Researcher: The target is UPF0102 protein COT25_03000, from the Parcubacteria group: MKHIQVGNTGERIARKFCIRKGWNILHTNWRAGRGELDIVAQDGATTIFIEVKSRTSDTFGYPEEALTPHKQQSLRKVISAYCAHFRITRFRVDVLCVEIKGRKANVRHLKDVELLPNSR
The starting nanobody, numbered sequentially along its chain, is: QVQLVESGGGLVQAGGSLRLSCAASGLTISSYFMGWFRQAPGKEREFVAAIWSDGDTEYADSVKGRFTISRDNSKNTQYLQMNSLKPEDTAVYYCAADSDDDYWSIGLLDYWGQGTQVTVSS

The two are predicted to dock like this:
């Protein structure tokens, strides 16, 4: 299994997760400046910014579910740009952790993750 | 419209055998992930066995060597041969199918059957 295909598989599984939740996918891989939003989805009046983390079972340790401070700052900037552009007033940030073990994919959903600093 | 119909369940003595069938319509099983899952009372649904379009198979550790998944593409039907049955195999057994023939995730499978009860008496 190629590592590049594992990353693309993780995003494909995450999109399927969003569809099964009944969310409307608005954008994938949306960019502003040097930042990127993996998935932007809508659930009712709430916009959901989704960060996808994926790995194979042959990596050591538990997947790091928390976002680094640097990643959180980067996300805050690109989210601000998105919200300004599309006039979004209500949003949350979710993380989807996709672990691939053999041909089984496990999805963990971290709902409503706070961003540093002053997570709005 | 996709439909999966399980059959072959029943009551059997420990050490006995059963063969479950899952007849599919509205999809061609040779192009799909096909699996068996089970749910005992008070427990979450769990993986039992799977067969992929390329013929690869996967089994839960608890059933390896006792259960065999197979399919007959001409009948569009998959099977689960269950040998050396134990009381802990008692559950409702479900057939499942998914269009993603690379990976499966229990919460994301496209289609499920209605289930068939298997009861193994001691």
């Amino acid at each position: 299994m190629k590592h590049i295909q594992v990353g693309n598989t993780g995003e494909r599984i995450a999109r399927k997760f969003c569809i099964r939740k009944g969310w409307n996918i608005l954008h994938t891989n949306w960019r502003a400046g040097r930042g990127e939003l993996d998935i932007v989805a809508q659930d009712g009046a709430t916009t959901i910014f989704i960060e996808v983390k994926s790995r194979t079972s042959d990596t050591f340790g538990y997947p790091e579910e928390a976002l680094t401070p640097h990643k959180q700052q980067s996300l805050r900037k690109v989210i601000s740009a998105y919200c300004a552009h599309f006039r979004i007033t209500r949003f949350r940030v979710d993380v989807l952790c996709v672990e691939i073990k053999g041909r089984k994919a496990n999805v963990r959903h971290l709902k409503d993750v706070e961003l540093l600093p002053n997570s709005r | 419209q996709v439909q999966l119909v399980e059959s072959g369940g029943g009551l059997v003595q420990a050490g006995g055998s059963l063969r479950l069938s899952c007849a599919a319509s509205g999809l061609t099983i040779s192009s799909y992930f096909m699996g068996w899952f089970r749910q005992a009372p008070g427990k979450e649904r769990e993986f039992v066995a799977a067969i992929w379009s390329d013929g690869d198979t996967e089994y839960a550790d608890s059933v390896k060597g006792r259960f065999t998944i197979s399919r007959d593409n001409s009948k569009n039907t998959q099977y689960l041969q269950m040998n050396s049955l134990k009381p802990e195999d008692t559950a409702v057994y479900y057939c499942a199918a998914d269009s993603d023939d690379d990976y499966w995730s229990i919460g994301l499978l496209d289609y499920w059957g209605q289930g068939t009860q298997v009861t193994v008496s001691s």

Modeller: All structures and outcomes here are computed, with no experimental measurement behind them.

Researcher: What does D102E in the binder's CDR3 do?

Modeller: Predicted binding is stronger, so this candidate becomes the parent. Like aspartate, glutamate forms a salt bridge with target R12 and a backbone hydrogen bond to target R103. Its extra methylene may let the charge reach R12 more comfortably.

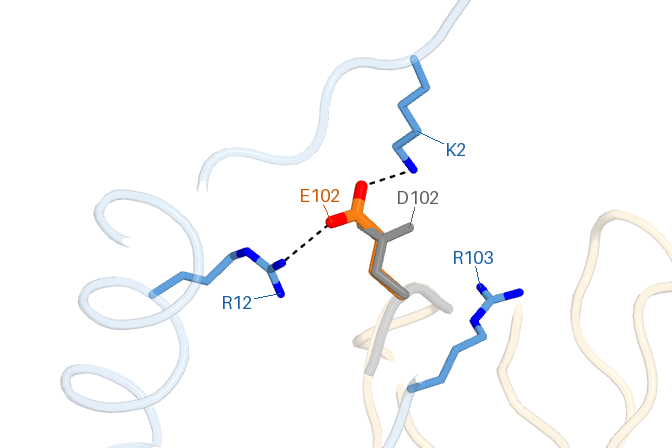
D102E near target R12 and R103, with the old side chain gray, the new one orange and target residues blue. Here and below, any dashes link polar atoms that lie close in one sampled model; the discussion ignores those that don't recur across predictions.

Researcher: And Y103S, next door?

Modeller: It is predicted to bind more weakly. The binder's tyrosine rests against target I4, T9, I100 and R103. Serine keeps only the R103 contact and adds a hydrogen bond to target R12, apparently too little to replace the ring's packing.

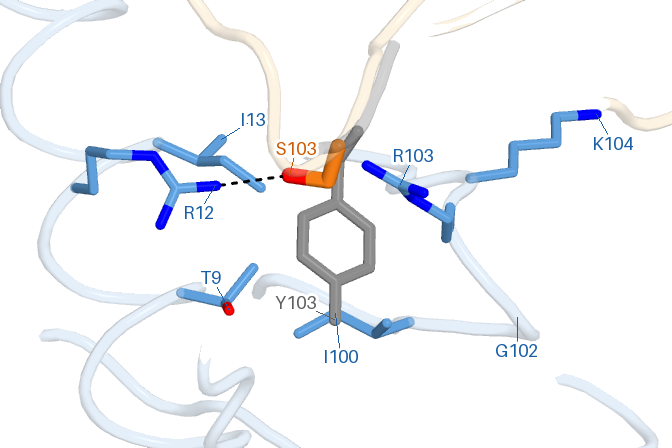
Y103S with target T9, R12, I100 and R103.

Researcher: What about Y103F?

Modeller: Predicted binding is about the same, so the parent keeps tyrosine. Phenylalanine loses target I4 but still lies against T9, I100 and R103, suggesting that the ring matters more than the hydroxyl.

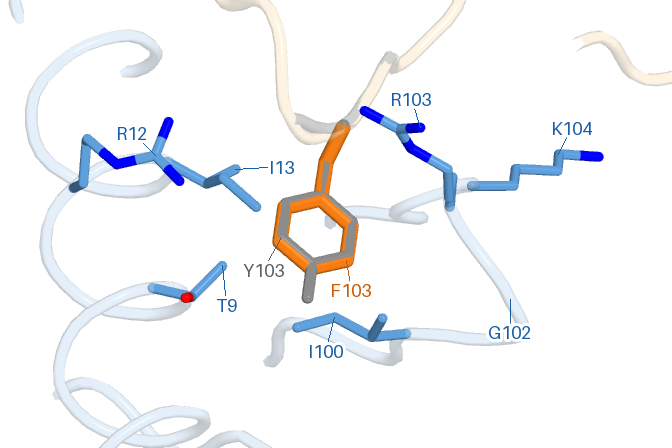
Y103F with target T9, I100 and R103.

Researcher: And Y103D?

Modeller: The calculation strongly disfavors it and gives no reliable binding arrangement. Aspartate removes the ring and puts a charge by a partly hydrophobic patch, which probably suits it poorly despite the target's nearby arginines.

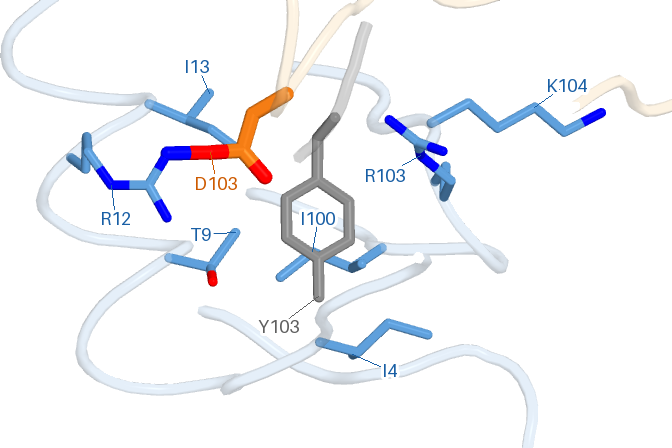
Y103D with target I4, T9, I100 and R103.

Researcher: How does W52D in CDR2 fare?

Modeller: It is predicted to impair binding. Tryptophan packs against target R103; aspartate still touches that arginine and adds a salt bridge. Binder W104 also gains contact with R103, but binder D54 loses its salt bridge there. The design seems to trade one charge pair for another while giving up an aromatic face.

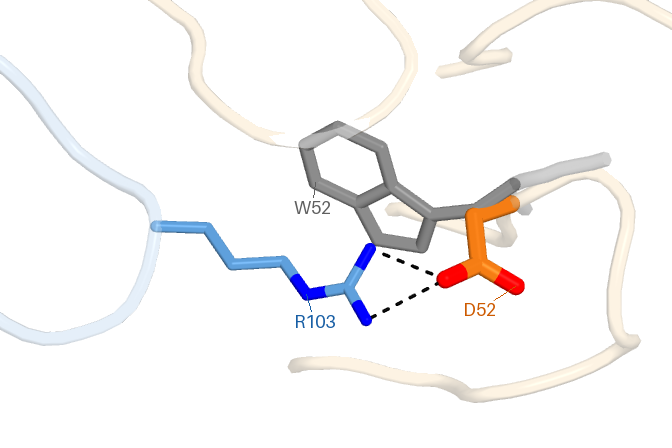
W52D beside target R103.

Researcher: What happens with D54S, D98F, D100R and Y103F together?

Modeller: This candidate is far less likely to bind, by the model, and cannot be placed with confidence. It removes the acids that pair with target R103, K16 and R12, respectively, and puts a positive charge near R12. Since Y103F alone is neutral, the other changes are the likelier cause.

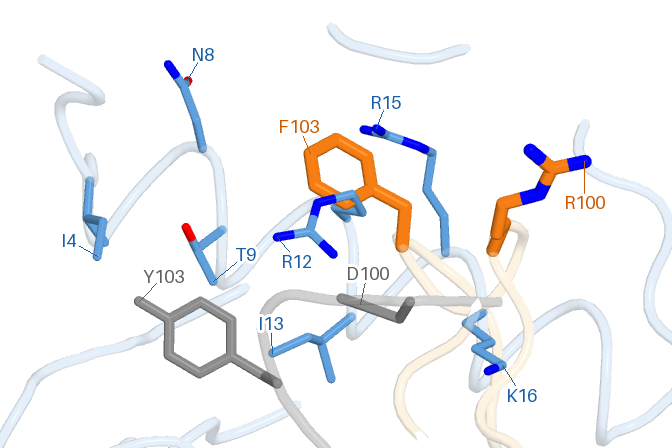
Y103F and D100R laid onto the parent's pose, near target T9, R12 and K16.

Researcher: And the combination D54P, D101I, Y103M and L108E?

Modeller: Predicted binding is much weaker, with no dependable pose. The changes remove D54's acid and the ring at binder position 103, and alter D101, which has a backbone hydrogen bond to target R103. They also put a charge where leucine nestles against target K16, F17 and R20. Any of these could contribute.

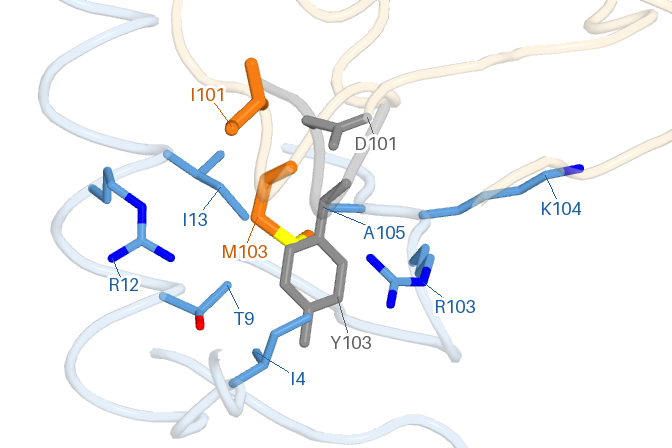
Y103M and D101I with target T9, R12 and R103.

Researcher: What of D54S, D100Y, G107Y and L109F?

Modeller: The set is heavily disfavored by the calculation, and its placement is uncertain. The acids facing target R103 and R12 disappear, while rings arrive at two positions near target R20. Lost charge pairing or crowding could explain it, but the effects cannot be separated.

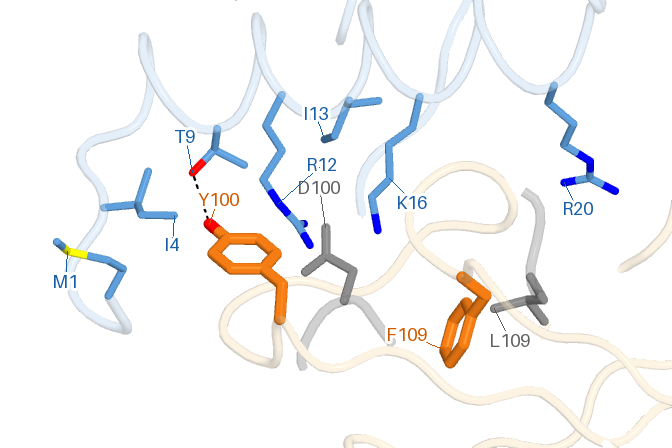
D100Y and L109F with target R12, K16 and R20.

Researcher: Back in CDR2, what does W52F do?

Modeller: It is predicted to bind more tightly and is carried forward alongside D102E. Phenylalanine packs against target R103 just as tryptophan does, so the contacts don't explain the gain. Aromatic faces generally suit arginine, and the smaller ring may fit better.

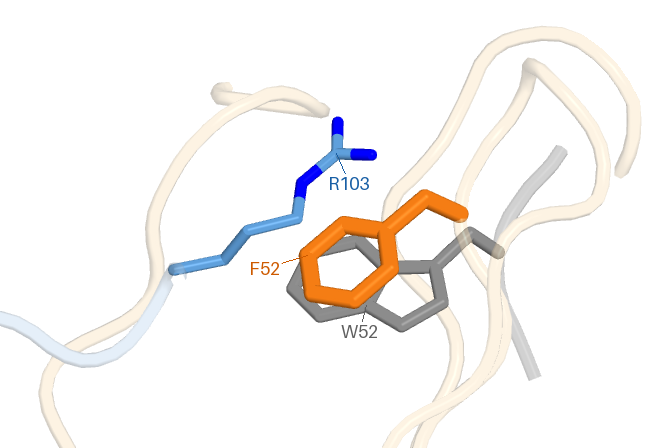
W52F beside target R103.

Researcher: And D56N in the same loop?

Modeller: The prediction hardly moves, and D56 stays. Its salt bridge to target R103 gives way to a glancing contact from asparagine. That bridge looks dispensable, perhaps because binder D54 also pairs with the arginine.

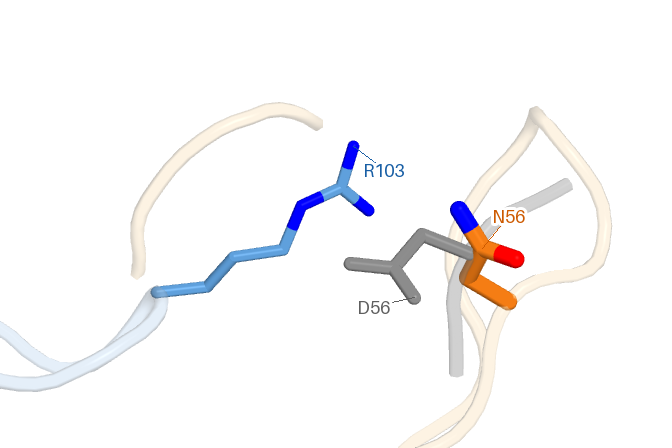
D56N beside target R103.

Researcher: What about shortening an acid, with E58D?

Modeller: Predicted binding is essentially unchanged, so the parent stands. The CDR2 glutamate touches target R103 and hydrogen-bonds to its backbone, whereas aspartate makes no lasting contact. Those interactions apparently contribute little.

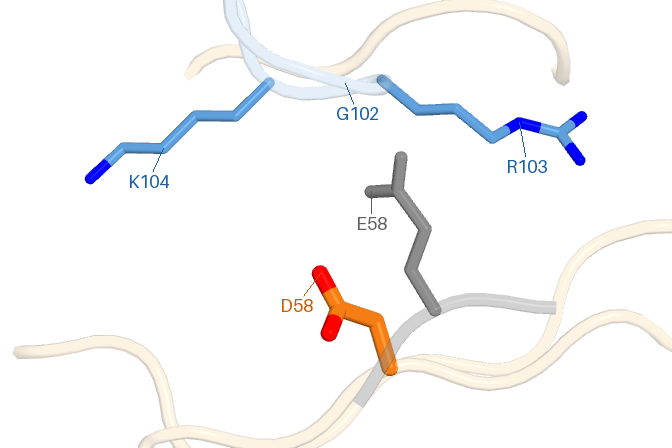
E58D with target G102, R103 and K104.

Researcher: In CDR3, how does G107R do?

Modeller: The calculation rates it level with the parent, which keeps glycine. Both residues only graze target R20, so there seems to be room for a long side chain, though arginine finds nothing useful.

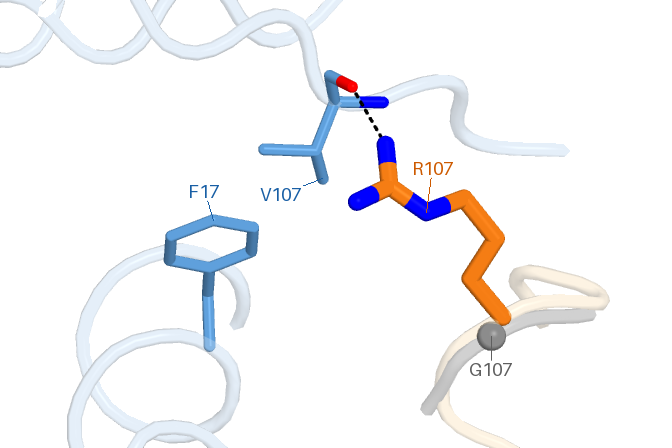
G107R with target F17 and V107.

Researcher: And L109A?

Modeller: It is predicted to bind far more weakly. The backbone hydrogen bond to target R20 survives, but neighboring binder L108 loses its own to target K16. Leucine's side chain may support the loop's shape in a way alanine cannot.

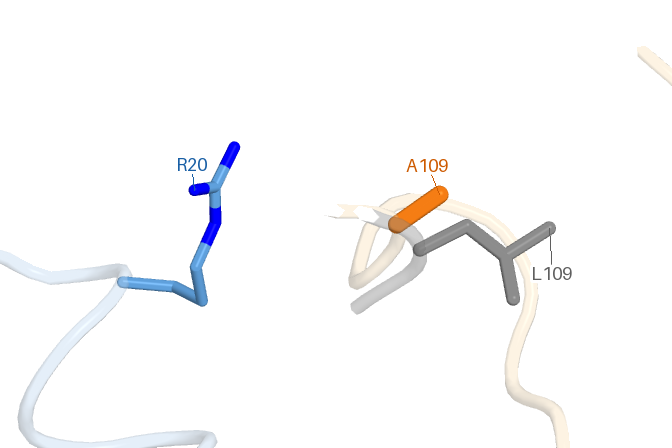
L109A near target R20.

Researcher: What about L109R?

Modeller: This change is predicted to impair binding severely, leaving no trustworthy pose. Arginine replaces a hydrophobic side chain with a positive one where the backbone bonds to target R20. It may repel the target or unsettle the loop.

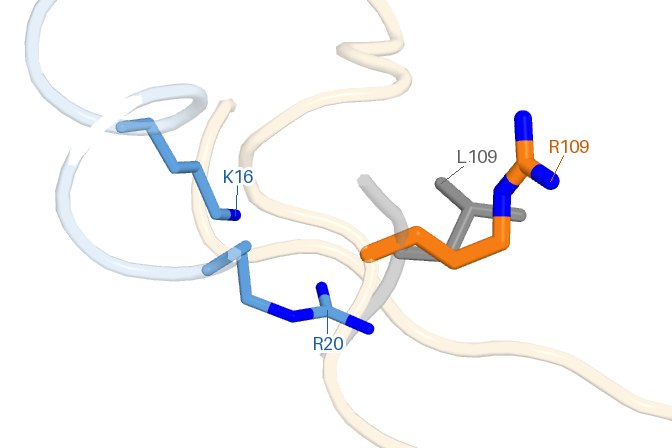
L109R laid onto the parent's pose, near target K16 and R20.

Researcher: How do S31T, D101S, G107I and L109I fare together?

Modeller: The calculation favors them, and all four enter the parent. Binder I107 now packs against target F17, a good hydrophobic match where glycine only skimmed R20. I109 keeps the backbone hydrogen bond to target R20, while S101 loses the one to target R103. Position 31, in CDR1, makes no steady contact either way. The new packing is a plausible cause, but no candidate isolates it.

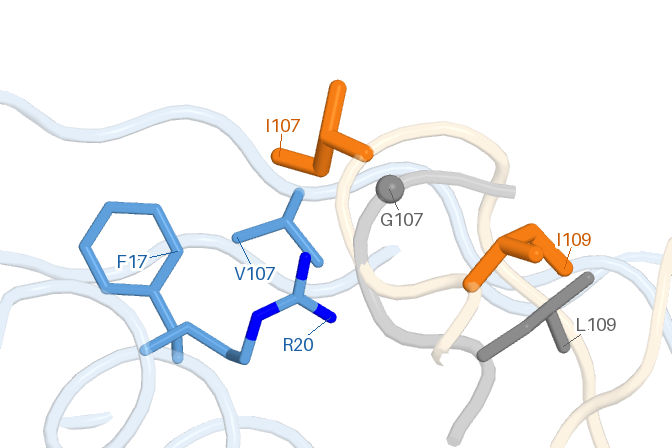
G107I and L109I with target F17, R20 and V107.

Researcher: And D54W, S99D, L108Y and D110E?

Modeller: This candidate is much less likely to bind, by the model, and is dropped. Binder D99 gains salt bridges to target K16 and R20, and binder D98 gains one to R20. Binder Y103 and I107 also reach target I13 and V107, respectively.

However, tryptophan only packs against target R103, and both D54's and D56's bridges to it vanish. Y108 keeps leucine's packing but loses the backbone hydrogen bond to target K16. E110 bridges to target R20 but no longer K16, and I109 loses its bond to R20. The new contacts seem not to offset these losses, though no single change can be blamed.

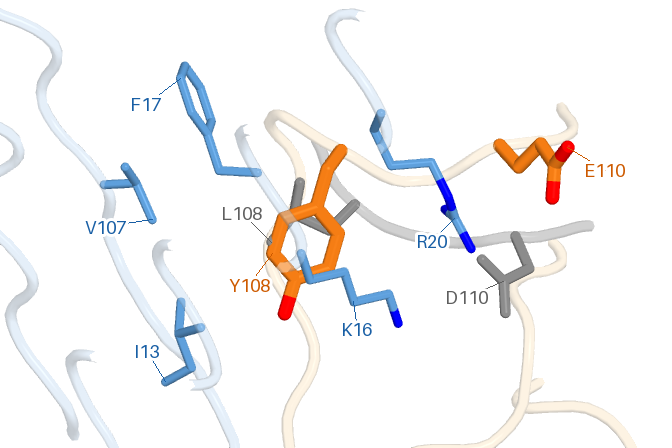
L108Y and D110E with target K16, F17 and R20.

Researcher: Which design is best overall?

Modeller: The one carrying S31T, W52F, D101S, D102E, G107I and L109I. It is predicted to bind far more tightly than the start, with moderate confidence in its interface: QVQLVESGGGLVQAGGSLRLSCAASGLTISTYFMGWFRQAPGKEREFVAAIFSDGDTEYADSVKGRFTISRDNSKNTQYLQMNSLKPEDTAVYYCAADSDSEYWSIILIDYWGQGTQVTVSS

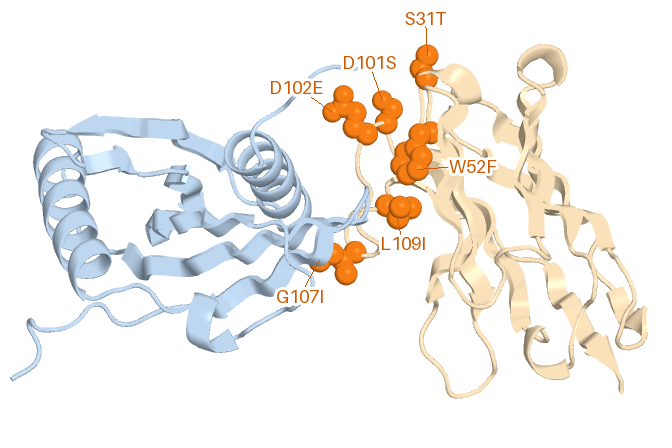
The final complex, with the target pale blue, the binder pale orange and side chains that differ from the start as orange spheres.

Researcher: So what does this target want from a binder?

Modeller: The predictions favor acids facing its basic residues, combined with well-fitted hydrophobic packing. Binder D100 and E102 pair with target R12, D98 with K16, and D110 with K16 and R20. The target's loop residue R103 is best met by phenylalanine at binder position 52, with D54 alongside; the contacts from D56 and E58 each seem expendable.

Binder position 103 does best with an aromatic ring against target T9, I100 and R103. Binder W104 and S105 hydrogen-bond to the target's backbone at R103 and A105. Along the target's helix, the favored design sets I107 and L108 against F17, with leucine or isoleucine at binder position 109 probably supporting the loop's backbone bonds to K16 and R20.

The calculations argue against small polar residues at binder position 103, aspartate at 52, and alanine or arginine at 109. Combinations that strip several acids also fare poorly, and extra salt bridges are no guarantee of better predicted binding when existing contacts are lost.